Designing a minibinder against a Vibrio acyltransferase

An isoleucine sits in the middle of a helical patch on this Vibrio acyltransferase, with tyrosines, an arginine and a lysine around it. A 78-residue minibinder is modelled against that patch. All structures and outcomes here come from computer prediction, and none is measured.

Target sequence: MRELKINISKFAFSVLLRYWKIIYYSYRCKYNIHRTFKFNGTNIILYGDGEINIGQGTYLGSYSSIQAVKGYKITIGKGCQLAQGVRIYSCSNVPDSNFCVEIRTKSDDVYIDDYSWIGANVFIGPGVKIGRNSVVGANSVVTCDIPDNQIWGGVPARLIRTKKT

Starting binder: SFSDAELLSVGSSPEEIRAKIAYFKKEFEKYANDIEMQRKLAMIMFFVLALNEMSDDDFEELAKTYFKSLKNVERLSQ

Computed backbone of the complex, before any changes:
């Protein structure tokens, strides 16, 4: 009886995993995703009518999301390491809006160059360009460009140091 | 040929999975302009994908046909 209940639970979990596998195939049909890119977990959400371009050998962890609104694109290079809970958005409300009158929005492209490591739960806002071989520490909020070969972190993210080659 | 119940069986062998895939590809093409048949095929293929373990190659092959059926439903509904 106990082994049967465990087997039923394993079957239900495998159905959940296959559900996400079906969803991920739909992303490959809609967006420009290299065949070697890995959806490295469950609950990864890609959405919007813009372009999403992801290069060879990159992976993205569970509970991450990428939003590309119409007319804009998110580009992620090759060999990138994107951890769980990463948020990459092409559109945001403008903080200086008078929300009593109107909600203004800002949309722009996002670019993450090759071989960059984006830590868990990082937020990357519209218009951000992250340079090649750079690192963003976990739980950071990236609102400005990050040059090549640098380590950044914090809220908002700031330079910690340049990488040593 | 397959009944609906046979298509939805759980625990199919790899050979049975490949036979089901061939059946879906044939029926998809045969009924390419029949919206009700495309809807039925898409529904059954979704459950086959979700309820059965299969190789990555078989999954991709069946998923491709599944999403083609969804596109045909959209096209035929216009």
């Amino acid at each position: 009886m106990r082994e049967l209940k465990i087997n039923i639970s394993k079957f239900a979990f495998s159905v959940l995993l296959r559900y996400w596998k079906i969803i991920y195939y739909s992303y490959r049909c809609k967006y420009n995703i290299h065949r070697t890119f890995k959806f490295n977990g469950t609950n990864i959400i890609l959405y919007g009518d813009g372009e999403i371009n992801i290069g060879q050998g990159t992976y993205l962890g569970s509970y991450s999301s990428i939003q590309a609104v119409k007319g804009y694109k998110i580009t992620i290079g090759k060999g990138c390491q994107l951890a769980q809970g990463v948020r990459i958005y092409s559109c945001s409300n403008v903080p200086d809006s008078n929300f009593c009158v109107e909600i203004r929005t800002k949309s722009d492209d996002v670019y993450i160059d090759d071989y960059s490591w984006i830590g868990a739960n990082v937020f990357i806002g519209p218009g951000v360009k992250i340079g090649r071989n750079s690192v963003v520490g976990a739980n950071s909020v990236v609102t400005c460009d990050i040059p090549d070969n640098q380590i950044w972190g914090g809220v908002p993210a700031r330079l910690i140091r340049t990488k040593k080659t | 040929s397959f009944s609906d119940a046979e298509l939805l069986s759980v625990g199919s062998s790899p050979e049975e999975i490949r036979a089901k895939i061939a059946y879906f590809k044939k029926e998809f093409e045969k009924y390419a302009n029949d919206i009700e048949m495309q809807r039925k095929l898409a529904m059954i293929m979704f459950f086959v994908l979700a309820l059965n373990e299969m190789s990555d190659d078989d999954f991709e092959e069946l998923a491709k046909t599944y999403f083609k059926s969804l596109k045909n439903v959209e096209r035929l509904s216009q």

In the starting model, binder helices 3 and 4 meet around that isoleucine, target I22. Every mutation is in the binder, and each variant is built on and compared with the current lead, initially the starting design.

1. The first variant is A50E/L51K/E53D/F59L. Binder A50 makes a backbone hydrogen bond to target R18, L51 grazes target F11, V15 and R18, E53 brushes R18, and F59 rests on target K21 and I22. Should this be considered a gain-of-binding variant? No, it is predicted to lose heavily, and no reliable pose emerges. New charges near a greasy surface may be costly, as may losing the ring at 59, but the effects cannot be separated.

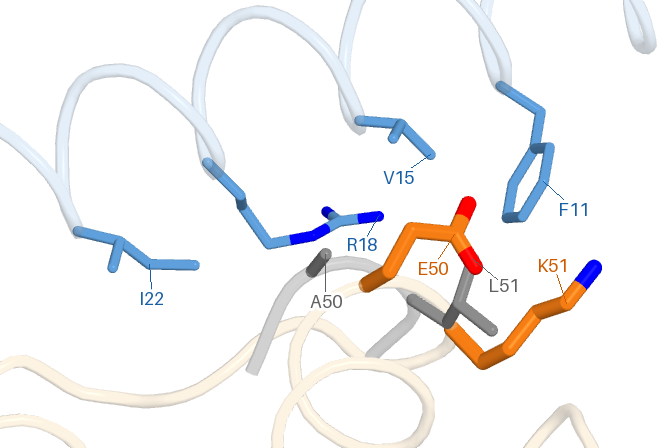
A50E and L51K, overlaid on the earlier pose near target F11, V15, R18 and I22, with old side chains gray, new ones orange and target residues blue. Only one of the repeated predictions is pictured each time, with dashes for its possible hydrogen bonds; the description keeps to bonds found in a majority of the models.

2. Next comes V10M/L51M/F59Y/A63L. Binder V10 and L51 touch target F11 only lightly, F59 lies on target K21 and I22, and A63 sits against target Y25. Does this set reduce predicted binding? Yes, sharply, leaving no dependable pose. An added hydroxyl at 59 or extra bulk at 63 could crowd the interface, though neither is tested alone.

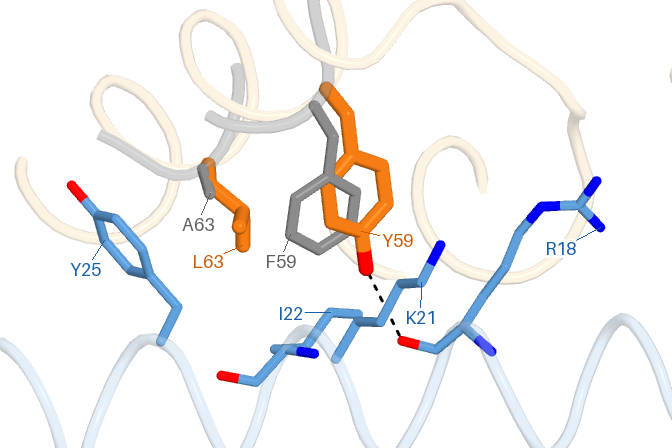
F59Y and A63L beside target R18, K21, I22 and Y25.

3. E60H replaces a helix 4 glutamate that just reaches target Y25. Would you expect it to destabilise the complex? No, stability likely stays about the same. H60 now leans on Y25, and binder L51 settles against target F11, but these contacts bring no clear advantage. The lead is unchanged.

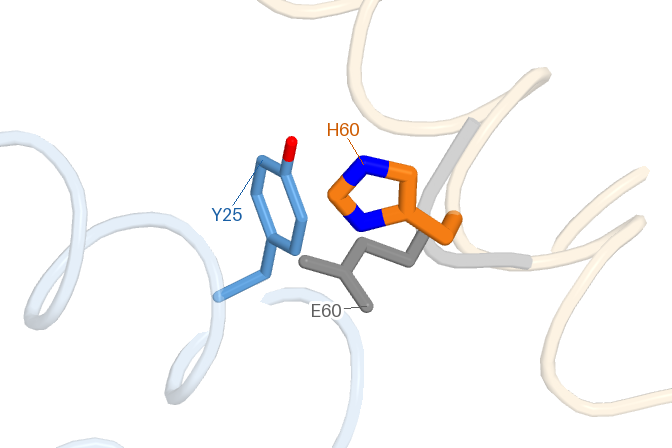
E60H next to target Y25.

4. F59S puts serine in place of the helix 4 ring that covers target K21 and I22. Does it compromise binding relative to the current lead? Yes, the predicted loss is large, and the binder finds no convincing placement. A small polar side chain probably cannot shield the isoleucine and the lysine's hydrocarbon stem as phenylalanine does.

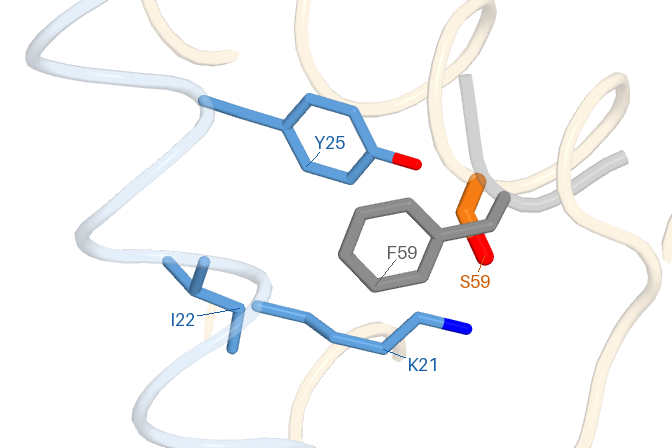
F59S with target K21, I22 and Y25.

5. E53P changes a residue in the loop between helices 3 and 4, where glutamate skims target R18. True or false: it strengthens binding. True, predicted binding improves, and this variant becomes the lead. P53 nestles against R18, while binder N52 gives up its backbone hydrogen bond to that arginine. Proline may stiffen the loop and offer a nonpolar surface to the arginine's long stem.

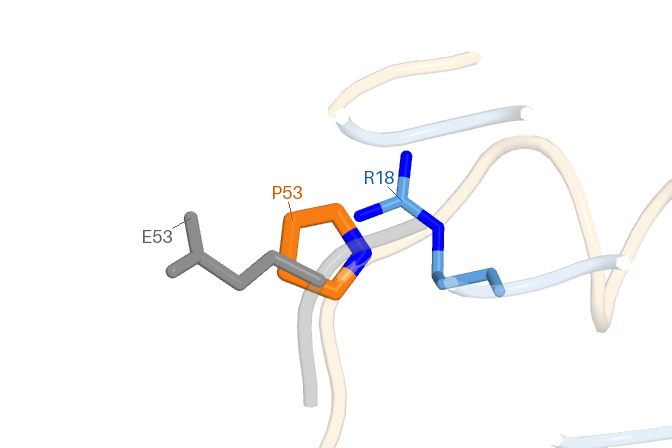
E53P beside target R18.

6. A50L changes the helix 3 alanine whose backbone hydrogen-bonds to target R18. Does it count as a gain-of-binding mutation? Yes, it is predicted to gain binding, and it joins E53P in the lead. L50 keeps the hydrogen bond and reaches target V15, Y19 and I22. Leucine seems to fill a hydrophobic space that alanine leaves empty.

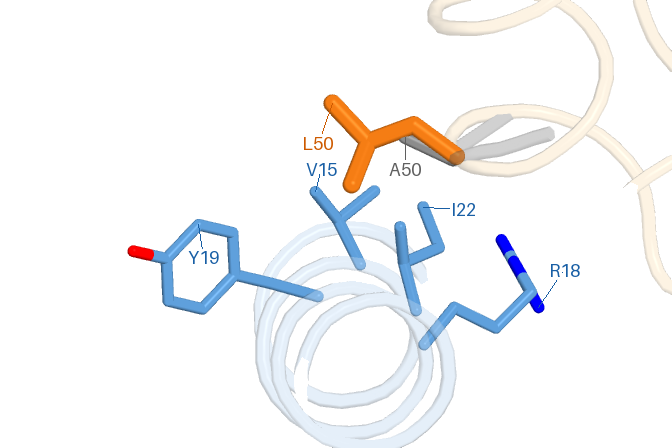
A50L among target V15, R18, Y19 and I22.

7. In L49K/L51V/P53S/F67I, the outgoing residues are L49 on target I22, the lightly engaged L51, P53 on target R18, and F67 across target I22, Y25 and S26. Does the combination reduce binding? Yes, the prediction is far worse and gives no trustworthy pose. Charge beside I22 and removal of the proline are plausible causes, but neither is isolated.

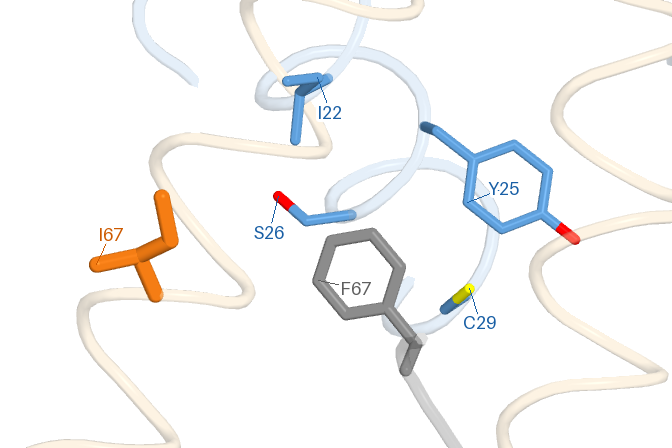
F67I, overlaid on the earlier pose near target I22, Y25, S26 and C29.

8. F46P/L50S/D56E/F59M alters three residues that contact target I22, along with D56, which forms a salt bridge with target K21. Would you expect it to destabilise the complex? Yes, the modelled complex is greatly destabilised. P46 meets target Y19, I22 and I23, while S50 keeps its backbone bond to R18 but leaves V15 and I22. E56 trades the salt bridge for a hydrogen bond to Y25, and M59 shifts from K21 toward Y25. Binder L49 also loses I22, and F67 loses I22 and Y25. Proline may distort helix 3, and contacts gained elsewhere apparently fail to compensate.

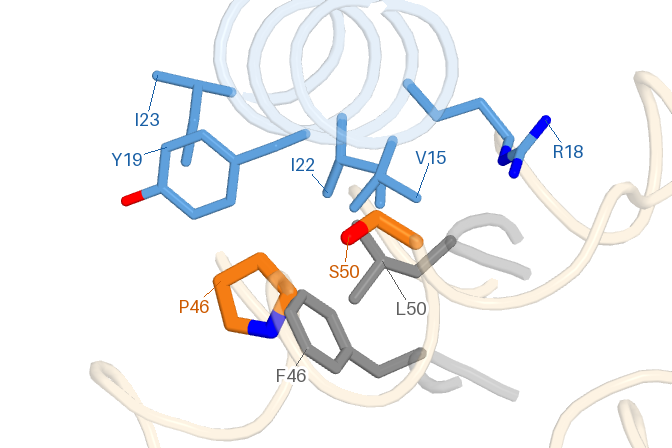
L50S and F46P with target V15, R18, Y19, I22 and I23.

9. S12N changes a loop serine that has no lasting contact with the target. Does it compromise binding relative to the current lead? No, the two are predicted to be about level, and the lead stays. N12 also remains clear of the target. Binder V10 loses touch with target F11, which suggests that this contact matters little.

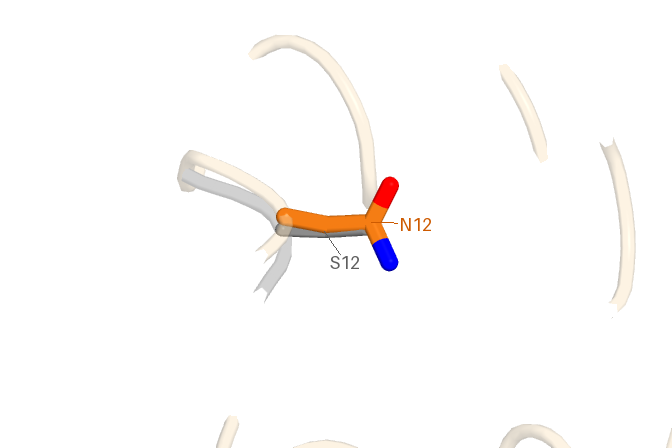
S12N, with no target residue near enough to draw.

10. R18K/F24L/E60H/F67N spans two helices. The binder's own R18 and F24, in helix 2, make no steady target contact. In helix 4, E60 grazes target Y25 and F67 covers target I22, Y25 and S26. True or false: this set strengthens binding. True, computed binding improves, and all four mutations enter the lead. N67 hydrogen-bonds to target S26 and lies against C29, while H60 rests on Y25. Binder F59 gains contact with Y25, and binder Y66 with I22. Pairing an amide with the serine hydroxyl is an appealing explanation, since E60H alone was neutral earlier, but no single mutation can take the credit.

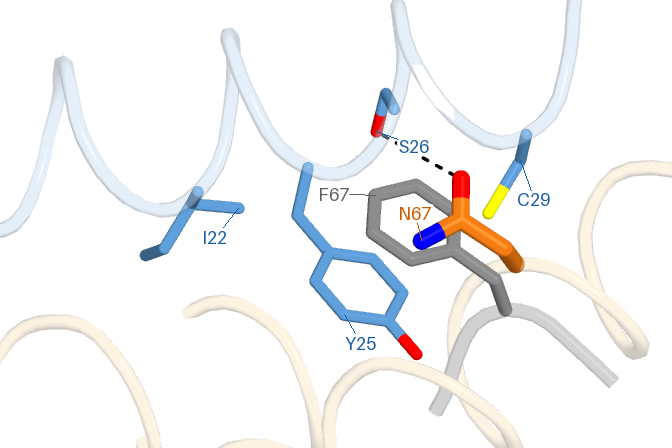
F67N near target I22, Y25, S26 and C29.

11. Y66M swaps the helix 4 tyrosine now resting on target I22 for methionine. Should it be considered a gain-of-binding variant? No, it loses a great deal of predicted binding. M66 hardly reaches I22, and the binder also loses F46's contact with target Y19, F59's with Y25 and N67's hydrogen bond to S26. The rigid ring may brace both helices against the target.

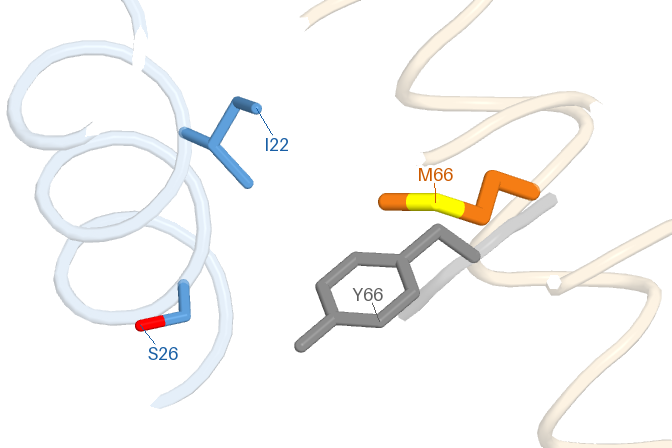
Y66M with target I22 and S26.

12. L49R/D56Q/F59L/A63F replaces L49 on target I22, D56 paired with target K21, F59 across K21, I22 and Y25, and A63 against Y25. Does it reduce binding? Yes, drastically in the prediction, with no credible pose. It brings charge to a hydrophobic contact, removes a salt bridge, shrinks one side chain and enlarges another, and any of these could contribute.

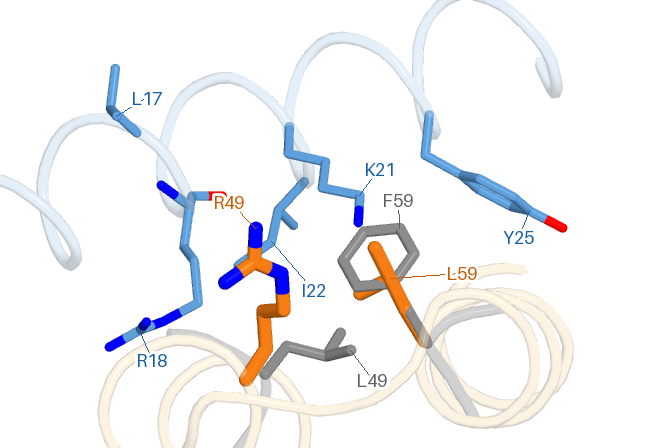
F59L and L49R, overlaid on the earlier pose near target L17, R18, K21, I22 and Y25.

13. N67R replaces the asparagine that hydrogen-bonds to target S26 and touches C29. Would you expect it to destabilise the complex? Yes, the complex is likely less stable. R67 lies along target Y25, S26 and C29 but lacks the hydrogen bond. A short amide appears to suit this spot better than a long, charged chain.

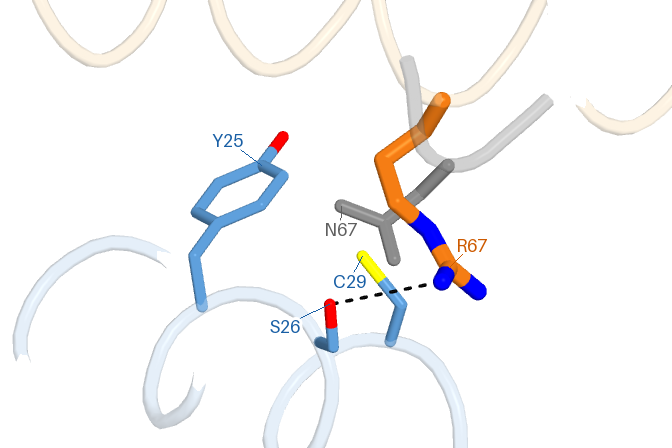
N67R beside target Y25, S26 and C29.

14. F46T changes the helix 3 phenylalanine that now contacts target Y19 and I22. Does it compromise binding relative to the current lead? Yes, by a wide predicted margin. T46 loses Y19 and only brushes I22, so threonine is probably too short to span them.

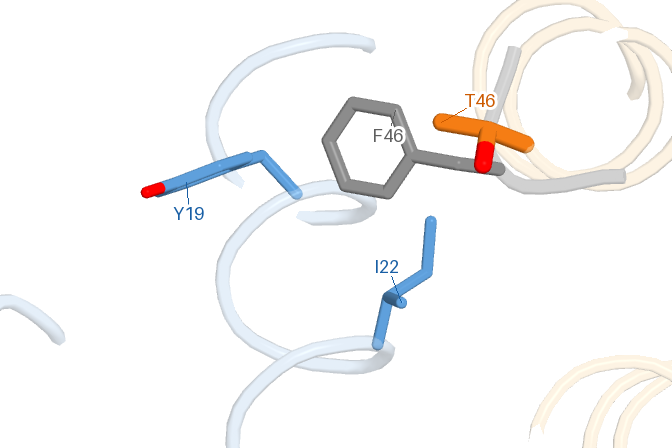
F46T with target Y19 and I22.

15. L49V alters the helix 3 leucine lying against target I22. True or false: it strengthens binding. False; predicted binding gets much weaker. V49 still contacts I22 and even adds a backbone hydrogen bond to target R18, so the contacts do not explain the drop. Valine's shorter reach or poorer fit to a helix may be responsible.

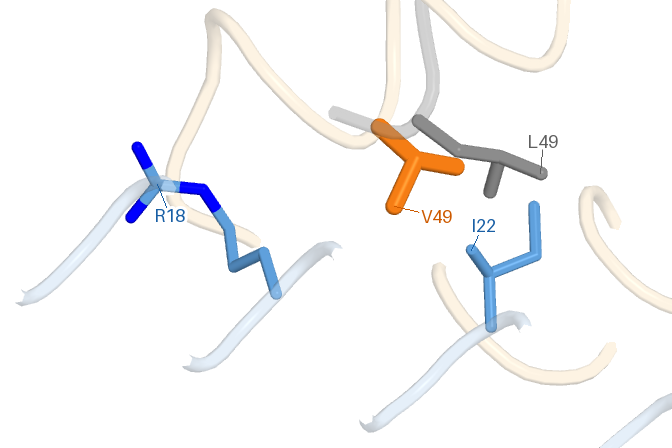
L49V near target R18 and I22.

16. F46L puts leucine in place of the ring that meets target Y19 and I22. Is this a gain-of-binding variant? No, the computed loss is large. L46 holds I22 but misses Y19. As with threonine, the result suggests that this position needs phenylalanine's broad ring, and that hydrophobicity alone is insufficient.

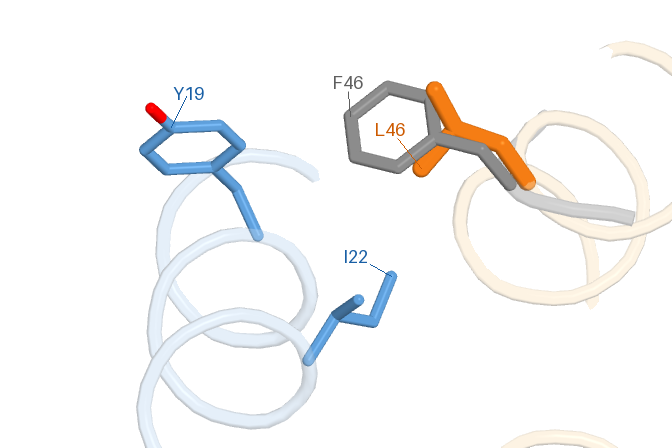
F46L with target Y19 and I22.

The best design is variant 10, which carries R18K/F24L/A50L/E53P/E60H/F67N. Its interface is confidently modelled, and it is predicted to bind far better than the start.

Final binder: SFSDAELLSVGSSPEEIKAKIAYLKKEFEKYANDIEMQRKLAMIMFFVLLLNPMSDDDFHELAKTYNKSLKNVERLSQ

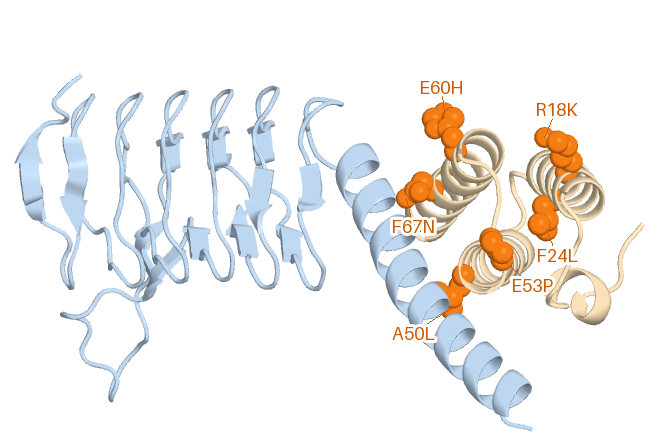
The final complex, with the target pale blue, the binder pale orange and side chains that differ from the start as orange spheres.

The predictions favor a hydrophobic collar around target I22, made of aromatic rings at binder 46, 59 and 66 and leucines at 49 and 50. F46 and L50 extend it to target Y19, and L50 also reaches V15. Target R18 is well served by a backbone hydrogen bond from position 50 and a proline at 53. At the edges, the best model pairs binder D56 with target K21, sets H60 and A63 against Y25, and offers N67 to S26, though 56 and 63 are never tested alone.

The predictions argue against trimming the side chains at 46, 49, 59 or 66, even where a hydrophobic substitute is tried, and against arginine at 67. Charge at 49 or 50 and bulk at 63 also look risky, but that evidence comes only from combined mutations.